Engineer: The target is 1,4-alpha-glucan branching enzyme from Bacteroidota, possibly just one domain of it.

Target sequence: METSKQTSNHQQIKQWAEERNGVPTRIKGTGNSTSDGVLRIHFPEHSNADDFEEISWDDFFETFDDKNLNFLYQDEKEDGETSTFHKFVNKD

Starting nanobody, numbered sequentially along the chain: QVQLQESGGGLVQAGGSLRLSCAASGSISRMLIVDWDRQAPGKQRELVATILGSGNTLYADSVKGRFTISRDNAKNTVYLQMNSLKPEDTAVYYCNANVLLSSGRLLEYWGQGTQVTVSS

All structures and binding outcomes here are computed predictions, not measurements.

If the binder carried L52K+L106Q, would its predicted binding get stronger?

Analyst: No, it would weaken. In CDR2, L52 packs against target D51; lysine keeps that, adds F52 and hydrogen-bonds to the N48 backbone. In CDR3, Q106 keeps leucine's packing on target T30 and V38 and bonds to the T30 backbone. However, binder N56 loses its hold on D51, and binder I33 trades V38 for R40. Neither substitution can be blamed alone.

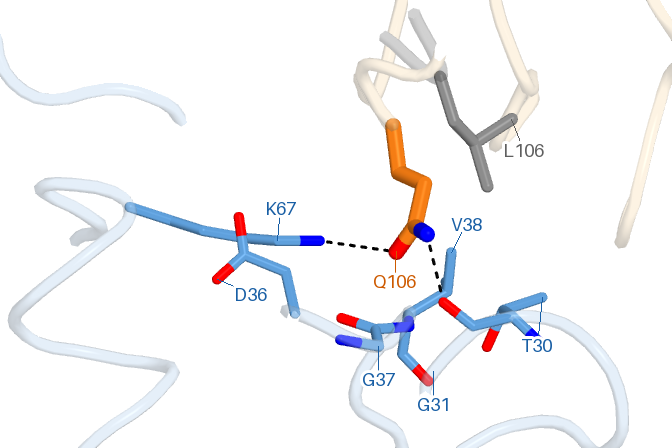
L106Q near target T30 and V38, with the old side chain gray, the new one orange and target residues blue. The close-ups each come from a single predicted structure, whose polar contacts are dashed; the text counts only contacts that most of the models share.

Engineer: Does E108M gain or lose predicted affinity relative to the parent, the best design so far?

Analyst: Neither. This CDR3 glutamate only grazes target F88. With methionine, the backbone hydrogen-bonds to target N90, but apparently that isn't enough.

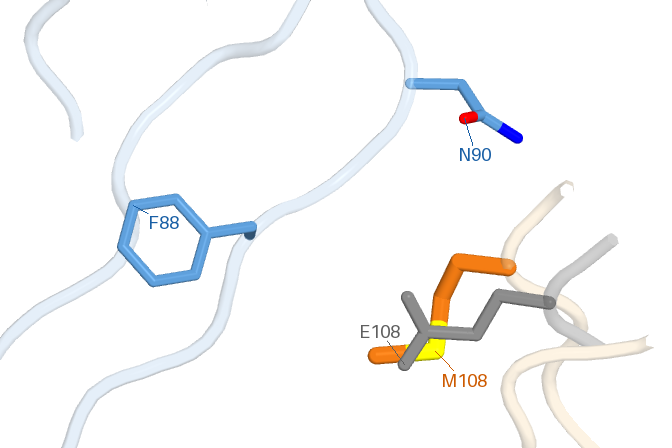
E108M beside target F88 and N90.

Engineer: Should D35E+L52N be considered a predicted gain in binding?

Analyst: No, it is a large loss. In the parent, CDR1's D35 forms salt bridges with target R40 and K87, while CDR2's L52 rests against D51. The variant has no reliable docked arrangement, so its contacts can't be read. Glutamate keeps the charge but may reach too far, though either substitution could be responsible.

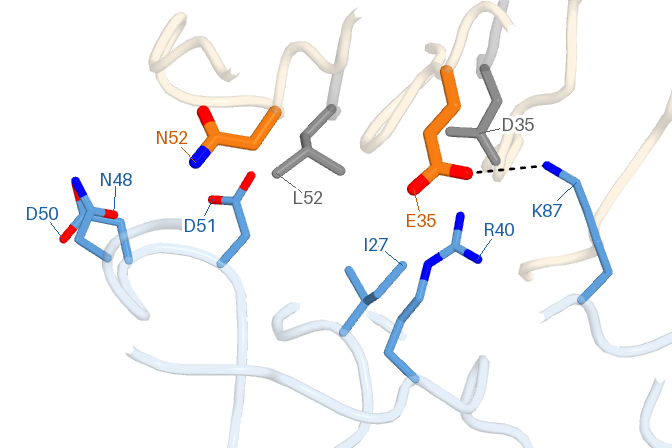
D35E+L52N with target R40, D51 and K87.

Engineer: True or false: D35Y alone strengthens predicted binding.

Analyst: False; it gets far weaker, again with no trustworthy placement on the target. Tyrosine is bulky and uncharged, so it cannot replace the salt bridges to target R40 and K87. I infer that this CDR1 site needs a short, acidic side chain.

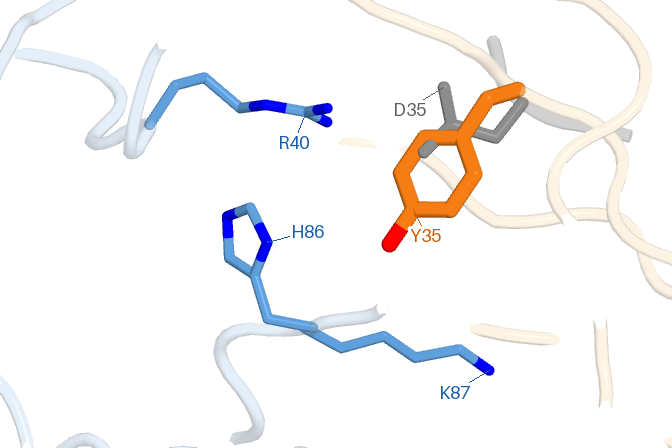
D35Y near target R40 and K87.

Engineer: Will L58M let the binder engage the target more strongly?

Analyst: No, about as strongly in the prediction. This CDR2 leucine just brushes target S47. The more flexible methionine packs against S47 and F52, without evident benefit.

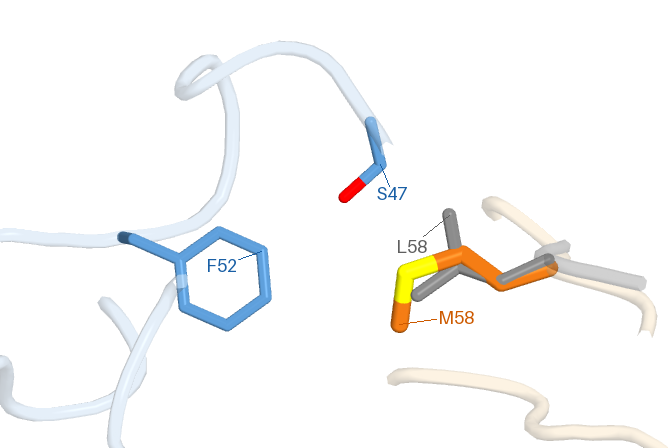
L58M beside target S47 and F52.

Engineer: With E108W, would predicted binding get stronger?

Analyst: Yes, and this becomes the parent. Where the CDR3 glutamate hardly reached target F88, tryptophan packs against it, and its backbone bonds to N90. Binder L32 also picks up target T30 and V38, while I33 lets go of V38 and L106 of T30. Methionine made the same backbone bond to no effect, so the aromatic ring probably matters more.

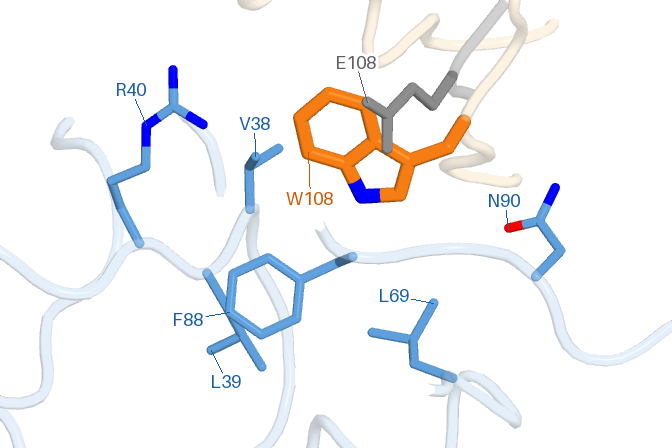
E108W with target F88 and N90.

Engineer: Does L107P gain or lose affinity against this parent?

Analyst: It is predicted to lose. Both leucine and proline only skim target N90, and binder I33 replaces L32 against V38. Those contacts explain little; proline may constrain the CDR3 backbone unfavorably next to W108.

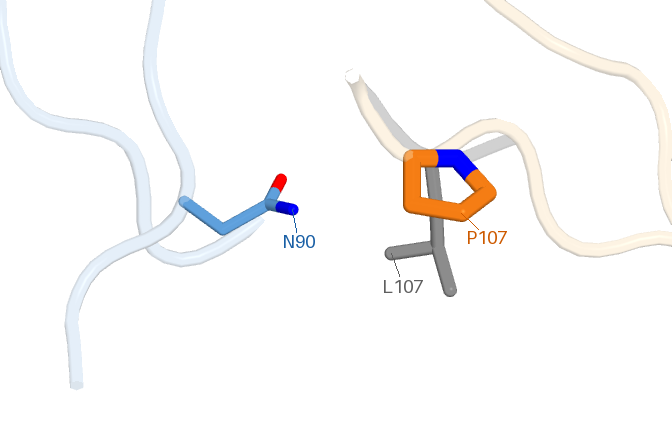
L107P beside target N90.

Engineer: Is I33L a gain-of-binding variant?

Analyst: No, it is predicted to be neutral. In CDR1, leucine keeps isoleucine's packing on target I27 and adds R40, while binder L58 meets F52. These similarly sized hydrophobic residues seem interchangeable here.

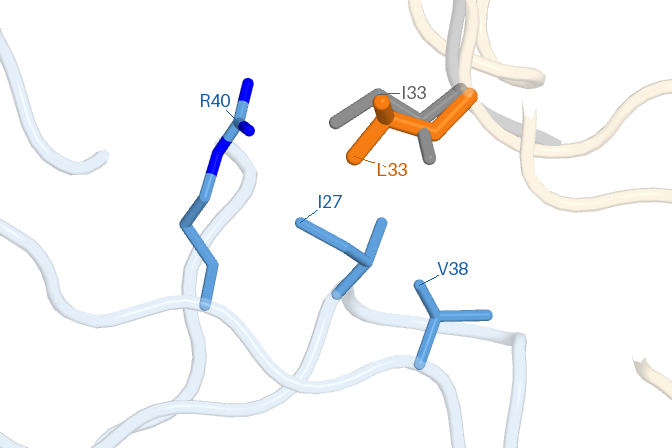
I33L with target I27, V38 and R40.

Engineer: True or false: N98M strengthens binding.

Analyst: False; predicted binding gets weaker. Either residue at this CDR3 position packs on target V38. Binder I33 gains V38 and W108 bonds to the F88 backbone, but L32 loses V38 and L106 loses G37. The longer methionine may disturb its neighbors, though the contacts don't settle it.

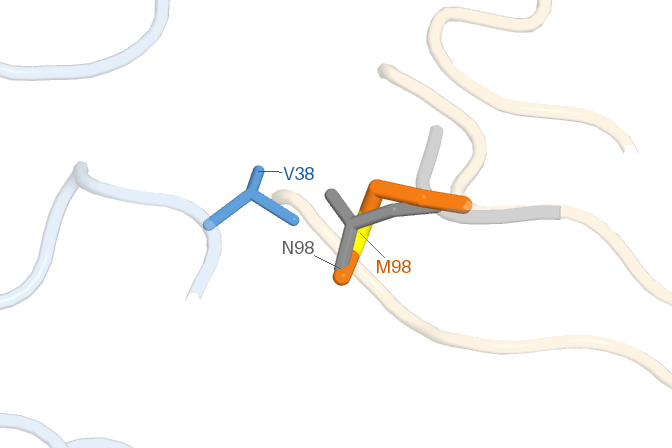
N98M beside target V38.

Engineer: Will W108F let the binder engage more strongly?

Analyst: Yes, the prediction is stronger, so F108 is carried forward. The backbone bond to target N90 stays, while the packing moves from F88 to K87 and V89. Framework W110 gains target L72, and binder I33 takes over V38 from L32. The smaller ring probably fits better along this target strand.

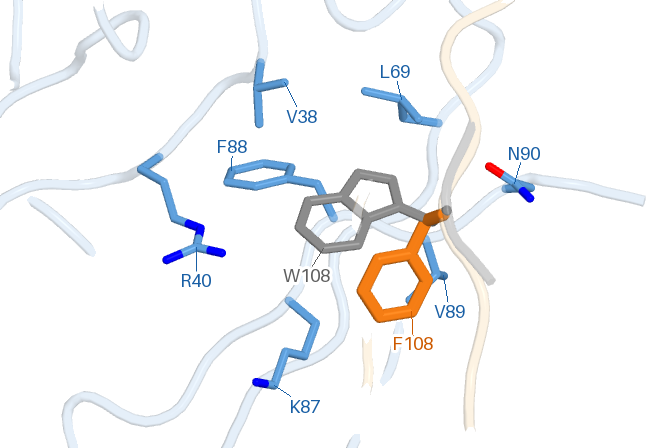
W108F with target K87, F88, V89 and N90.

Engineer: If the binder carried S54N+N96E, would binding get stronger?

Analyst: No, it is predicted to weaken greatly. In CDR2, N54 keeps serine's hydrogen bond to target D51. In CDR3, N96 hydrogen-bonds to and packs against target K87, whereas glutamate forms a salt bridge with it. Framework Q44 loses a bond to the target E78 backbone, but the contacts hardly explain such a drop. Binder D35 and D37 already pair with K87, so another acid may crowd them, although the substitutions aren't separated.

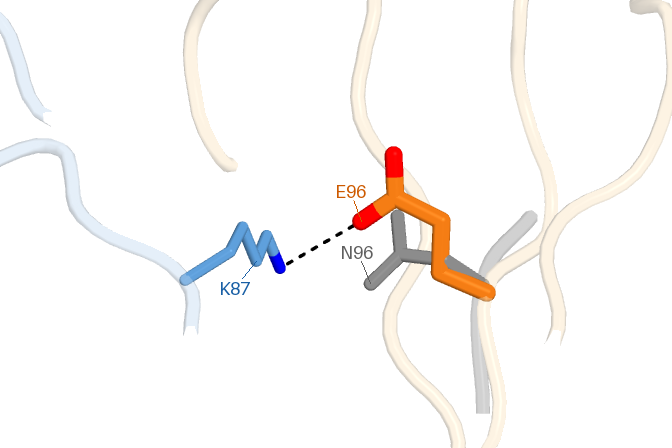
N96E beside target K87.

Engineer: Does L58N gain or lose predicted affinity?

Analyst: Neither. Leucine lightly touches target S47 and F52, and asparagine is just as distant from H46 and S47. Binder L52 loses target I27 without apparent cost. With methionine also neutral, position 58 looks peripheral.

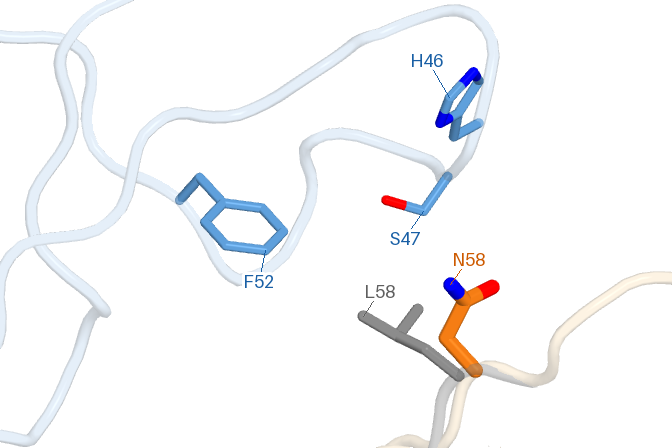
L58N near target H46, S47 and F52.

Engineer: Should L52M+L100R count as a gain in binding?

Analyst: Yes, a predicted gain, and both join the parent. In CDR2, methionine keeps leucine's packing on target I27 and D51 and adds F52. In CDR3, L100 had no consistent partner, whereas arginine forms a salt bridge with target D36 and bonds to the T30 backbone, despite lying near positively charged K67. Binder L32 regains V38 and I33 adds R40, while N96 stops packing on K87. Added packing and charge pairing could each help, so the credit stays with the pair.

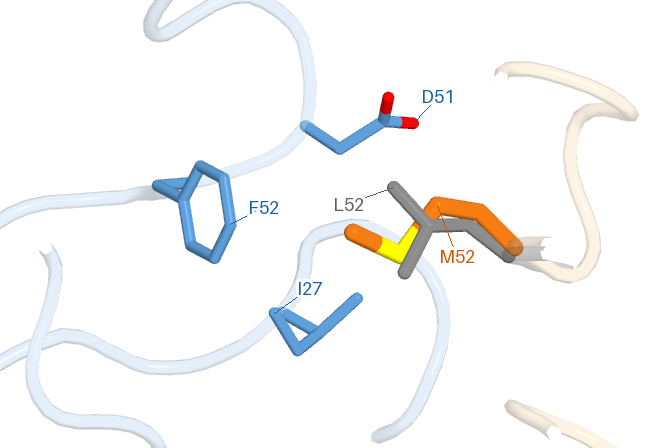
L52M with target I27, D51 and F52.

Engineer: True or false: I33L strengthens binding in this parent.

Analyst: False; the prediction is essentially unchanged. Isoleucine now lies against target I27, V38 and R40. Leucine gives up I27 but keeps the others, which seems sufficient.

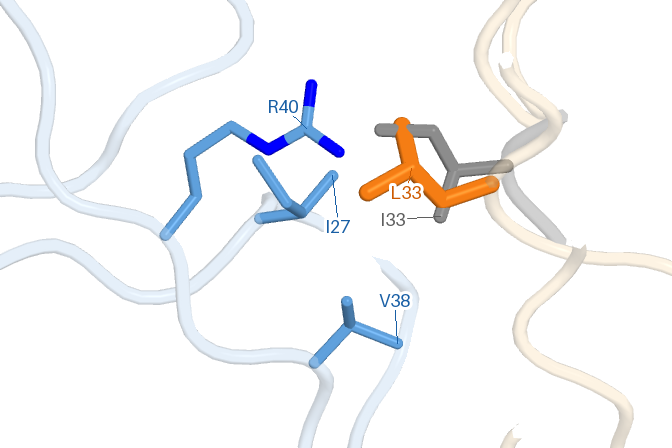
I33L near target I27, V38 and R40.

Engineer: Will I33V+L107Y make the binder engage more strongly?

Analyst: No, predicted binding is about the same. The shorter valine in CDR1 retains target I27 and V38 but loses R40. In CDR3, tyrosine packs on target N90 as leucine does in this parent. Both sites look tolerant, though opposing effects could cancel.

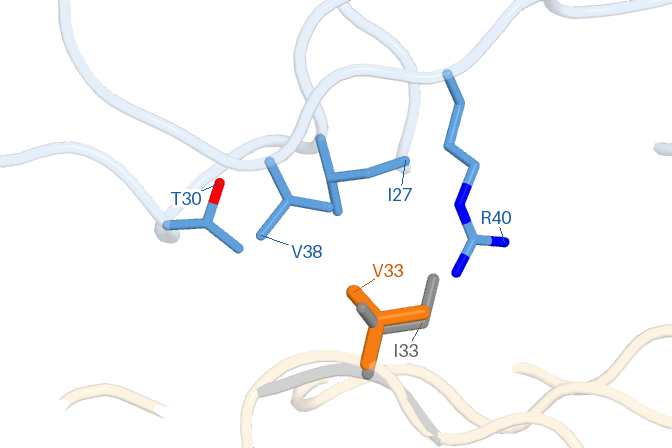
I33V with target I27, V38 and R40.

Engineer: With N56D, would predicted binding get stronger?

Analyst: No, it would stay about the same. In CDR2, asparagine hydrogen-bonds to target D51 and packs against it. Aspartate keeps the packing but swaps the bond for a like-charge encounter. That should be unfavorable, and the contacts don't explain why it is tolerated.

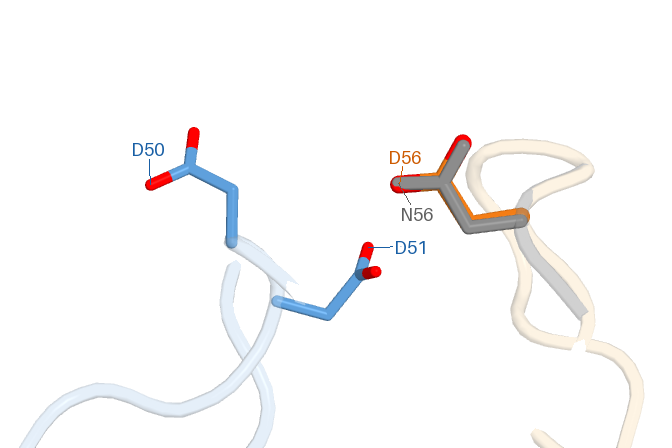
N56D beside target D50 and D51.

Engineer: Which design comes out best, and what does this target want?

Analyst: The best carries L52M+L100R+E108F, with a confidently modelled interface and far better predicted binding than the start.

Its sequence is: QVQLQESGGGLVQAGGSLRLSCAASGSISRMLIVDWDRQAPGKQRELVATIMGSGNTLYADSVKGRFTISRDNAKNTVYLQMNSLKPEDTAVYYCNANVRLSSGRLLFYWGQGTQVTVSS

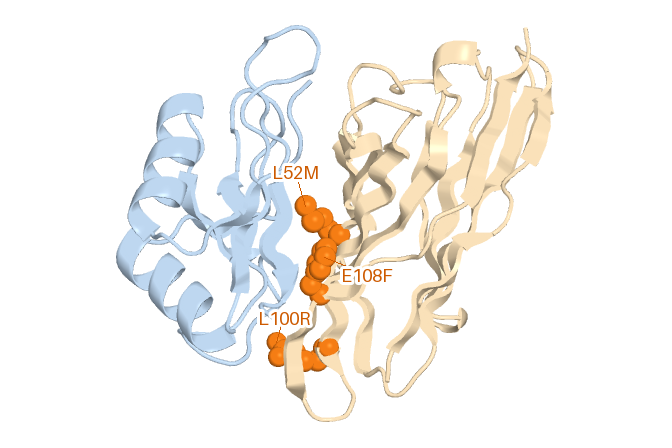
The final complex, with the target pale blue, the binder pale orange and side chains that differ from the start as orange spheres.

Analyst: The predictions favor a short acid at binder position 35, paired with target R40 and K87, with binder D37 and N96 also holding K87. At 108 they favor an aromatic ring against the target's K87 to N90 strand, phenylalanine over tryptophan. M52 on target I27 and F52 and R100 at target D36 are favored together.

Binder L32, I33, N98 and L106 cover target V38, and a modest aliphatic side chain seems enough at 33. Framework Q44 and R45 hydrogen-bond to the target's Q74 to E78 stretch, and W110 packs on L72, K87 and V89, though none of these is varied. Positions 56 and 58 appear forgiving.

The predictions argue against replacing D35, against proline at 107 and methionine at 98, and against the pairs L52K+L106Q and S54N+N96E. Those pairs add a hydrogen bond or salt bridge and still fare worse, so a new contact needs to be weighed with what happens around it.